# Designing a minibinder for a YlxR domain-containing protein

Target, a YlxR domain-containing protein: MTRGGAEKSRNDGPERKCLATGETQPKAGLVRFVLGPDNQVYPDVMGKLPGRGVYISATRSALEQAVKKKLFARGFKAQVAVRDDLADEVERQVLRRTVDLIRLARKSGDAVGGYEKVKDWLDKEEARVLIQASDGSGRGKSKLSTPHRGKYIGCMTADELGMAFGRETVIHAALASGGLSQRVVEEAQRLQGLREMGGIGRTEG

Starting binder: MTKLEKILKFLIQVAQALMGESVPKFSDEEIEKKVEEKSDEEQEKFISELKASYSDADKAYQLVYKFINQ

Structure prediction before any mutation:
């Protein structure tokens, strides 16, 4: 009998146990951590750093629980150094990665920004992902719809999307299908988890 | 390899993993040479600065970049 928890998908890829929840889940929704010099716990959002890794679900509550309950020492079986603001650093790194992936998609011709270009791609069924700024007006955002069988990203601010497009702000963006857009969706899902459970700490209107 | 060399190489790996090809590459020789220019006391002082920034990748990398290019 399989354990309860989130419903499994056959194609979610390799799984790891979350140190904070104890539940096994796909790696795509987890953040890896390694020990740096002097046993400093360091986030490895790319999964590329050497050494033994432990994994925490990409939610603010799971990360804060791991820090508060000193779970990293148990997971690494060692005395470790952990900053209290670890969850903020993870969010910053995941955000940076998300922005960088959108930039790459733009350079490859697989991303557009701005209402008119996004509407054109949606009308032509060239968009697979609709991205709208979390702080964009509800009225403006209601003018566009997520593509059929597509994905929606709503957890980035206008300033953050602006960084991806070399503009001060961007409210509407879209991605074509492809490997880069799949990676953007995966990173944005982690970013959303790091931001959704932080409702107490949200400052945007 | 000295303590400072290990830390610098680690932080460069972190920066390369997060920022990719835009991060300048430093050879092991460049790093070793720059570290050898500093006294043990200067090295320990800089290690303390880096440790305060370990979990802030941007701040840590800026310190590394400045150290190697000063």
């Amino acid at each position: 009998m399989t354990r309860g928890g989130a419903e499994k998908s056959r194609n979610d890829g390799p799984e790891r146990k979350c140190l904070a929840t104890g539940e096994t889940q796909p790696k795509a929704g987890l953040v890896r951590f390694v020990l740096g010099p002097d046993n400093q716990v360091y986030p490895d959002v790319m999964g590329k750093l050497p050494g033994r890794g432990v994994y925490i679900s990409a939610t603010r509550s799971a990360l804060e629980q791991a820090v508060k309950k000193k779970l990293f020492a148990r997971g690494f079986k060692a005395q470790v150094a952990v900053r209290d603001d670890l969850a903020d650093e993870v969010e910053r790194q995941v955000l940076r990665r998300t922005v960088d992936l959108i930039r790459l998609a733009r350079k490859s011709g697989d991303a557009v920004g701005g209402y008119e270009k996004v509407k054109d791609w949606l009308d032509k069924e060239e968009a697979r992902v609709l991205i709208q700024a979390s702080d964009g007006s509800g009225r403006g955002k209601s003018k566009l719809s997520t593509p059929h069988r597509g994905k929606y990203i709503g957890c980035m601010t206008a300033d953050e999307l602006g960084m991806a497009f070399g503009r001060e702000t961007v409210i509407h963006a879209a991605l074509a299908s492809g490997g880069l857009s799949q990676r953007v969706v995966e990173e944005a899902q982690r970013l959303q988890g790091l931001r959704e459970m932080g409702g107490i700490g949200r400052t945007e209107g | 390899m000295t303590k400072l060399e290990k830390i610098l190489k680690f932080l460069i790996q972190v920066a390369q993993a997060l920022m990719g090809e835009s991060v300048p590459k430093f050879s092991d020789e460049e790093i070793e040479k720059k570290v050898e220019e500093k006294s043990d006391e200067e090295q320990e002082k800089f290690i303390s600065e880096l440790k305060a920034s370990y979990s802030d990748a941007d701040k840590a990398y800026q310190l590394v970049y400045k150290f190697i290019n000063q």

All structures and binding changes described here are computed predictions, with no measurement to confirm them.

## Ala17→Ser

What does Ala17→Ser, in the binder's first helix, do to recognition of the target?

Predicted recognition improves greatly. The starting binder cannot be placed reliably on the target, whereas this variant can, with Ser17 just grazing the target's Asp44, Met46 and Leu49. Such light contacts do not explain so large a gain. The variant becomes the incumbent, the best design so far and the basis for further mutation.

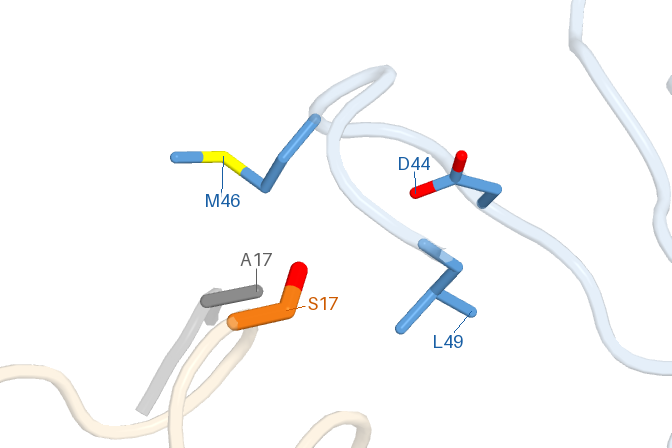
Ala17→Ser beside the target's Asp44, Met46 and Leu49, with the old side chain gray, the new one orange and target residues blue. These views use one predicted model apiece and draw its polar contacts as dashes; some don't hold up in repeat predictions, and the text doesn't count them.

## Phe10→Leu

Does the binder hold the target better with Phe10→Leu in helix 1?

No, predicted binding is far worse. Phe10 rests against the target's Val34, Gly36, Pro37, Tyr42 and Pro50, and with leucine the binder has no reliable placement. This largely nonpolar patch probably needs the broad aromatic ring, so Phe10 stays.

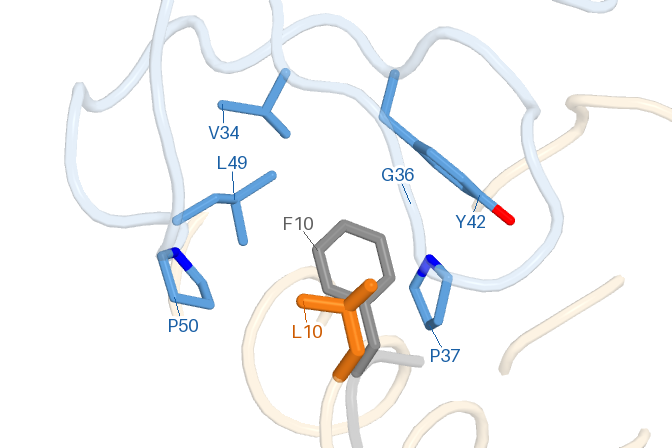
Phe10→Leu laid onto the incumbent's pose, among the target's Val34, Gly36, Pro37, Tyr42, Leu49 and Pro50.

## Asp56→Asn

How does the loop mutation Asp56→Asn affect the thermodynamic favourability of binding?

Computed favourability is essentially unaffected. Asp56 lies near the target's similarly negative Glu89, while neutral asparagine only skims that residue and Arg92. The backbone of binder Ala57 gains a hydrogen bond to target Glu89, but binder Phe10 loses contact with target Pro50. These effects may cancel, and the mutation is not kept.

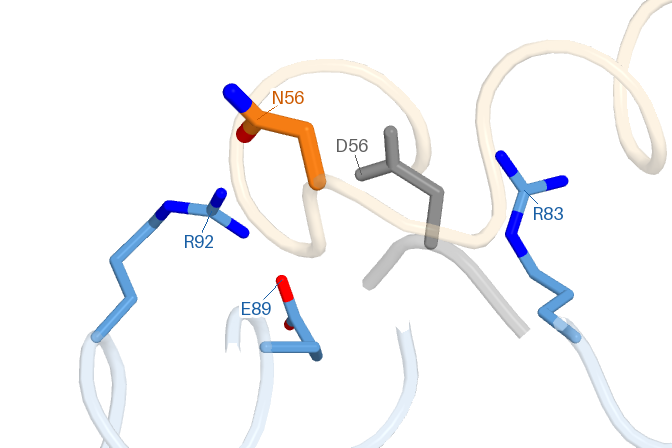
Asp56→Asn with the target's Arg83, Glu89 and Arg92.

## Ser17→Asp

In which direction would you expect Ser17→Asp to shift affinity?

Downward: predicted affinity drops. Where serine makes only glancing contacts, aspartate presses against the target's Met46 and brings a negative charge close to its Asp44. Binder Phe10 and Gln13 gain contact with target Leu49, and Gln13 leaves target Pro50. Charge repulsion plausibly outweighs the added packing, and Ser17 remains.

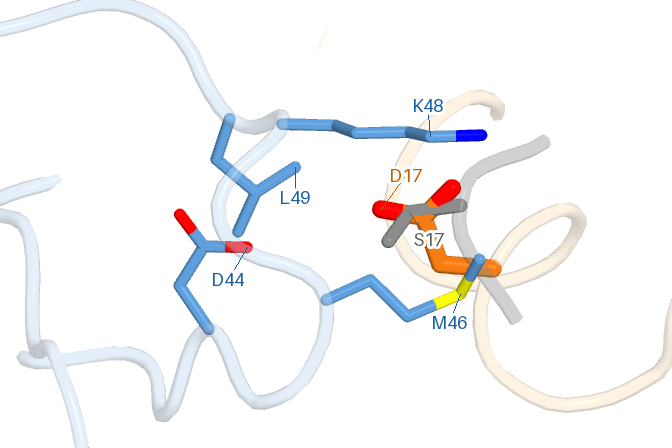
Ser17→Asp with the target's Asp44, Met46, Lys48 and Leu49.

## Ala57→Pro

In your view, does Ala57→Pro, at the start of helix 4, push affinity up or down?

Up, by a large predicted margin. Alanine only brushes the target's Glu89 and Gln93, whereas proline sits against its Arg96 in a shifted pose. New salt bridges join binder Glu21 to target Arg183 and binder Lys51 to target Asp38. Proline restricts the backbone and often suits the start of a helix, so it may favour this orientation. This variant becomes the incumbent.

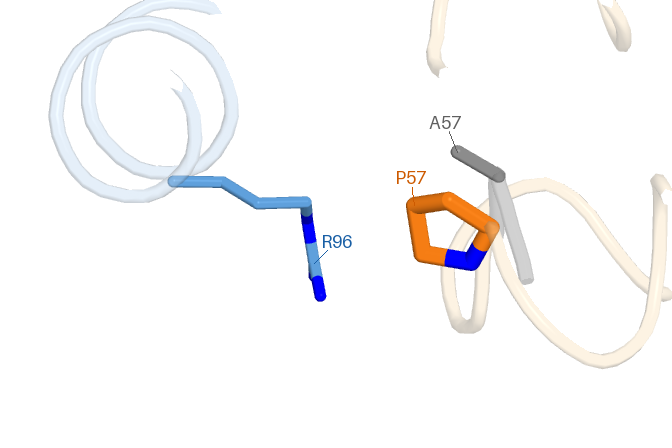
Ala57→Pro beside the target's Arg96, with the old binder laid onto the new pose.

## Glu5→Gln

How does Glu5→Gln in helix 1 look for binding?

Poor: modelled binding deteriorates sharply. Neither side chain keeps a consistent contact with the target, so the contacts offer no explanation for the cost of removing this charge. Glu5 is retained.

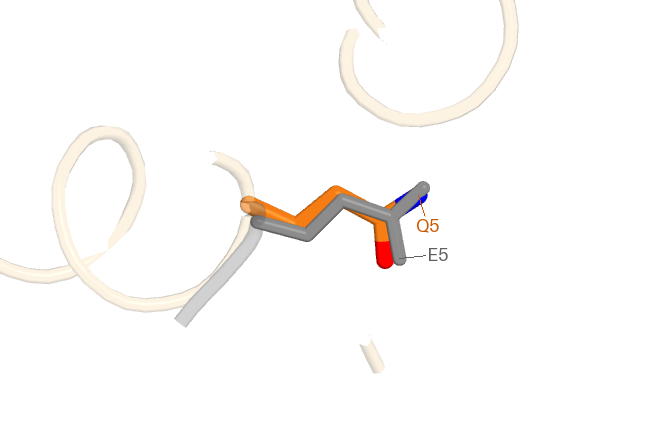
Glu5→Gln, with no target residue near enough to be drawn.

## Lys3→Arg

Can you work out how Lys3→Arg, early in helix 1, affects recognition?

Predicted recognition suffers badly. Lysine lightly touches the target's Pro37, while arginine finds no lasting partner. The binder shifts, bringing its Tyr54 against target Tyr42 but separating its Glu21 from target Arg183 and its Pro57 from target Arg96. Those losses may explain the decline, although why a charge-preserving swap moves the binder is unclear. Lys3 stays.

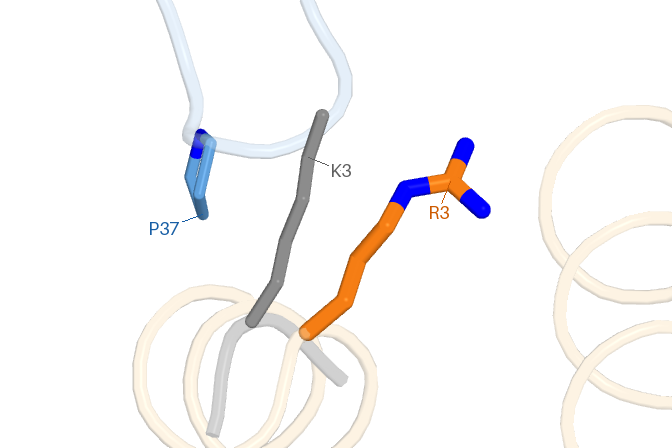
Lys3→Arg with the target's Pro37.

## Ser17→Thr

Is the target bound better with Ser17→Thr?

No, much worse, according to the prediction. Both serine in the incumbent and threonine lie against the target's Leu49, but the pose changes. Binder Glu21 loses its salt bridge to target Arg183, binder Pro57 leaves target Arg96, and binder Lys51 trades its salt bridge with target Asp38 for simple packing. Binder Tyr54 gains contact with the target's Gln40 and a hydrogen bond to its Val41 backbone. Threonine's extra methyl group may be hard to fit in the incumbent's orientation, and serine is kept.

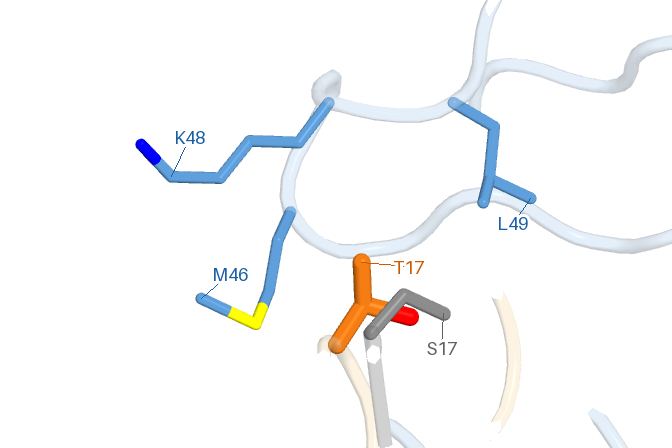
Ser17→Thr with the target's Met46, Lys48 and Leu49.

## Ser55→Asp

What happens to the favourability of binding with Ser55→Asp, in the loop between helices 3 and 4?

Computed favourability goes up. Serine has no stable contact with the target, whereas aspartate forms salt bridges with the target's Arg83 and Arg92. Next door, binder Tyr54 gains packing against the target's Tyr42 and Arg83 and a hydrogen bond to its Glu89. Pairing opposite charges probably secures the loop and helps seat the tyrosine. This variant is the new incumbent.

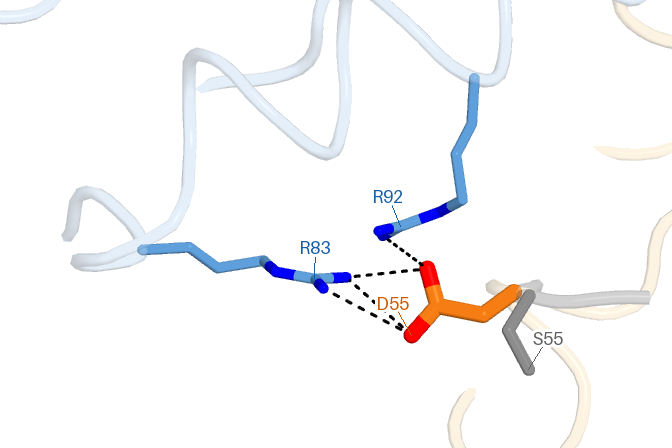
Ser55→Asp with the target's Arg83 and Arg92.

## Pro57→Leu

Which way do you predict Pro57→Leu moves affinity?

Downward, with a steep drop expected. Proline lies against the target's Arg96, while leucine meets its Tyr42 and Glu89 as the binder changes position. Binder Tyr54 gives up target Tyr42 and its hydrogen bond to Glu89, meeting target Gln40 instead, and binder Lys51 loses its salt bridge to target Asp38. Leucine may displace the tyrosine, and like alanine it lacks proline's backbone constraint. Pro57 stays.

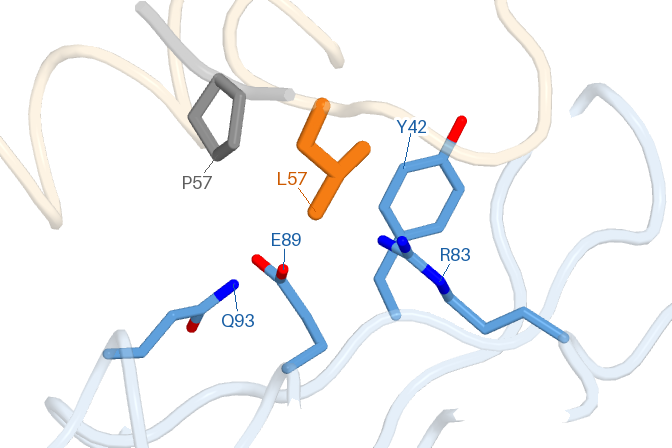
Pro57→Leu with the target's Tyr42, Arg83, Glu89 and Gln93, the old binder laid onto the new pose.

## Gly20→Phe

Would you say Gly20→Phe, in the loop after helix 1, raises or lowers affinity?

Neither, it seems: predicted affinity is about the same. Glycine scarcely reaches the target's Met46, Arg97 and Asp100, while phenylalanine packs against its Arg96, Asp100 and Arg103. Binder Glu21 adds a backbone hydrogen bond to target Asp100 and contact with target Leu104. A nonpolar ring may gain little on this charged surface, or losing glycine's flexibility may offset the gain. The incumbent stands.

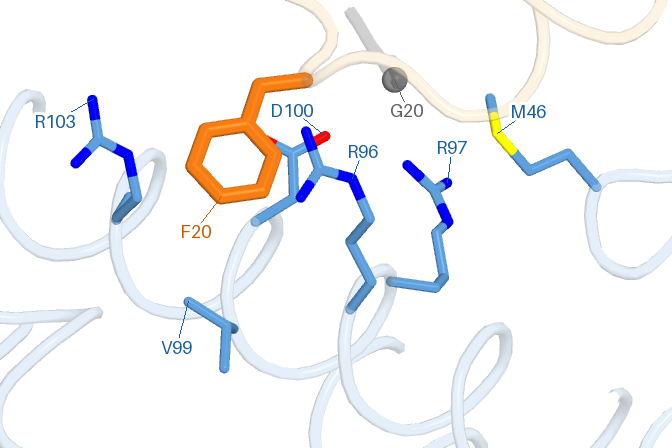
Gly20→Phe with the target's Met46, Arg96, Arg97, Asp100 and Arg103.

## Val14→Ile

What is the outlook for binding with Val14→Ile in helix 1?

Poor, with a large predicted loss. Both side chains nestle against the target's Tyr42 and Leu49. With isoleucine, however, binder Gln13 leaves target Pro50, binder Tyr54 leaves target Arg83, and binder Leu18 loses its backbone hydrogen bond to target Arg96. Extra bulk in a snug site may loosen other parts of the interface. Val14 is kept.

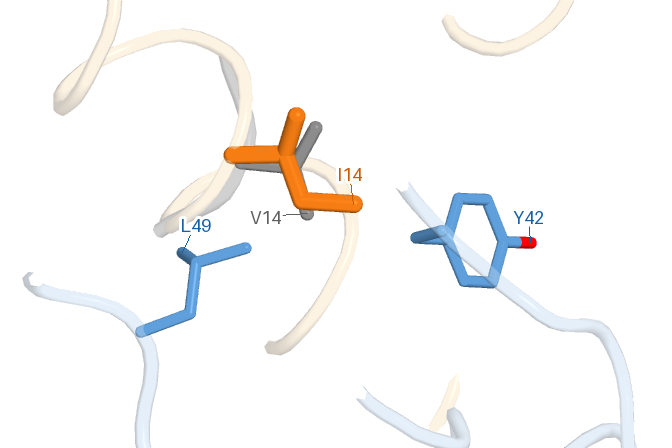
Val14→Ile with the target's Tyr42 and Leu49.

## Ser17→Phe

How well does the binder recognise the target after Ser17→Phe?

Modelled recognition suffers greatly. Serine in the incumbent just grazes the target's Met46 and Leu49, whereas phenylalanine leans on its Lys48 and Leu49. Binder Lys6 loses contact with target Pro37, and binder Tyr54 loses both its packing and its hydrogen bond with target Glu89. Making room for the ring seems to cost contacts elsewhere, and Ser17 remains.

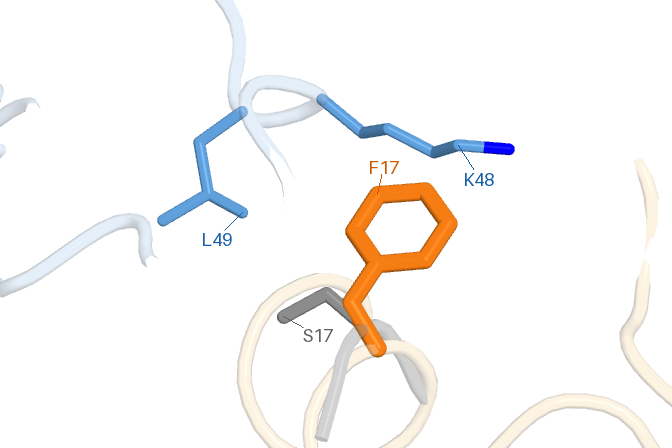
Ser17→Phe with the target's Lys48 and Leu49.

## Met19→Leu

Does Met19→Leu, at the end of helix 1, give better binding?

No, computed binding is far worse. Methionine makes faint contact with the target's Arg96 and Asp100, and leucine with Arg96 alone. Farther away, binder Tyr54 loses its packing against target Glu89 and its hydrogen bond to target Gln93. The branched side chain may alter the binder's own packing, but the local contacts hardly explain so large an effect. Met19 stays.

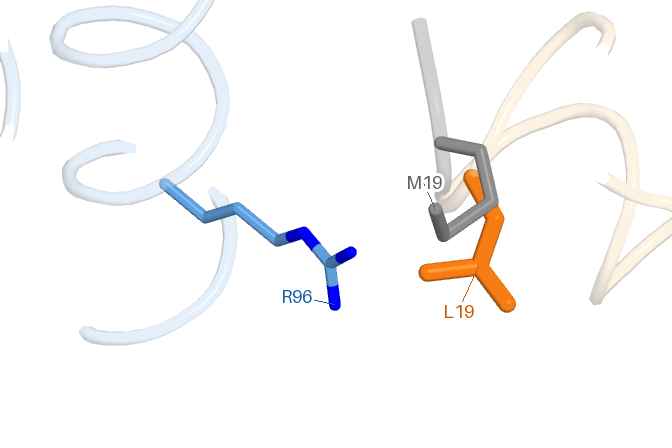
Met19→Leu with the target's Arg96.

## Gln13→Met

How is the favourability of binding affected by Gln13→Met in helix 1?

It is predicted to fall sharply. Either side chain rests on the target's Pro50, so the visible differences lie elsewhere. Binder Lys51 still touches target Asp38 but loses the salt bridge, and binder Tyr54 leaves the target's Glu89 for its Gln40 and Val41 backbone. These rearrangements may account for the loss, though how methionine prompts them is unclear. Gln13 is retained.

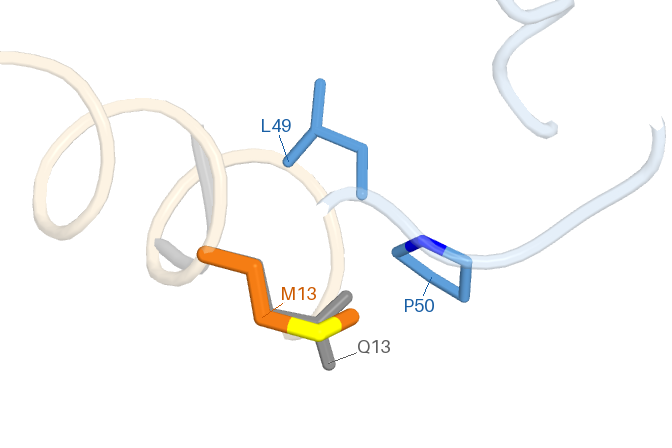
Gln13→Met with the target's Leu49 and Pro50.

## Phe10→Met

Can you predict the direction in which Phe10→Met shifts affinity?

Downward: modelled affinity drops a long way. Methionine keeps phenylalanine's contacts with the target's Gly36, Pro37 and Tyr42 but misses its Val34 and Pro50. Binder Tyr54 also loses its hydrogen bond to target Gln93. As with leucine, hydrophobicity alone appears unable to replace the ring's breadth. Phe10 stays.

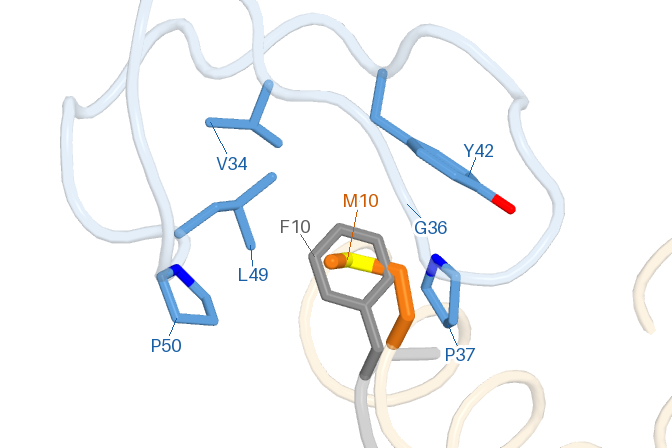
Phe10→Met among the target's Val34, Gly36, Pro37, Tyr42, Leu49 and Pro50.

## What this target wants from a binder

The best design carries Ala17→Ser, Ala57→Pro and Ser55→Asp, and is predicted to bind far better than the starting binder, with a confidently modelled interface.

Its sequence: MTKLEKILKFLIQVAQSLMGESVPKFSDEEIEKKVEEKSDEEQEKFISELKASYDDPDKAYQLVYKFINQ

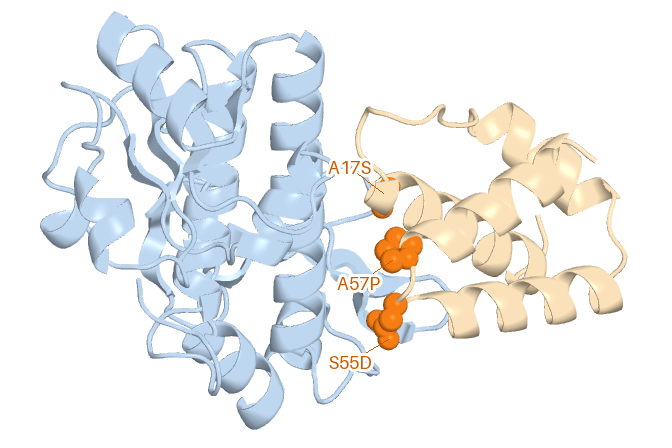
The final complex, with the target pale blue, the binder pale orange and side chains that differ from the start as orange spheres.

The predictions favour a closely fitted nonpolar face on binder helix 1. Aromatic Phe10 spans the target's Val34, Gly36, Pro37, Tyr42 and Pro50, while the binder's compact Val14 meets target Tyr42 and Leu49. Binder Lys6, Ile7, Leu11 and Gln13 pack around them, and binder Leu18 reaches the target's Gln93 and Arg96. At binder position 17, small, polar, uncharged serine fares better than alanine, aspartate, threonine or phenylalanine.

They also favour complementary charges. Binder Glu21 pairs with target Arg97 and Arg183, binder Asp55 with target Arg83 and Arg92, binder Asp58 with target Arg96, and binder Lys51 with target Asp38. Of these, only Asp55 is tested by a mutation of its own. Nearby, the preferred design has a rigid Pro57 against target Arg96, and its Tyr54 combines ring packing with hydrogen bonds to target Glu89 and Gln93.

The predictions argue against swapping the binder's Phe10 for an aliphatic side chain, adding bulk at positions 14 or 17, placing an acid beside target Asp44, or replacing binder Pro57. They also favour keeping binder Lys3, Glu5, Gln13 and Met19, where even modest substitutions are costly. Extra contact alone, as with phenylalanine at binder position 20, need not improve predicted binding.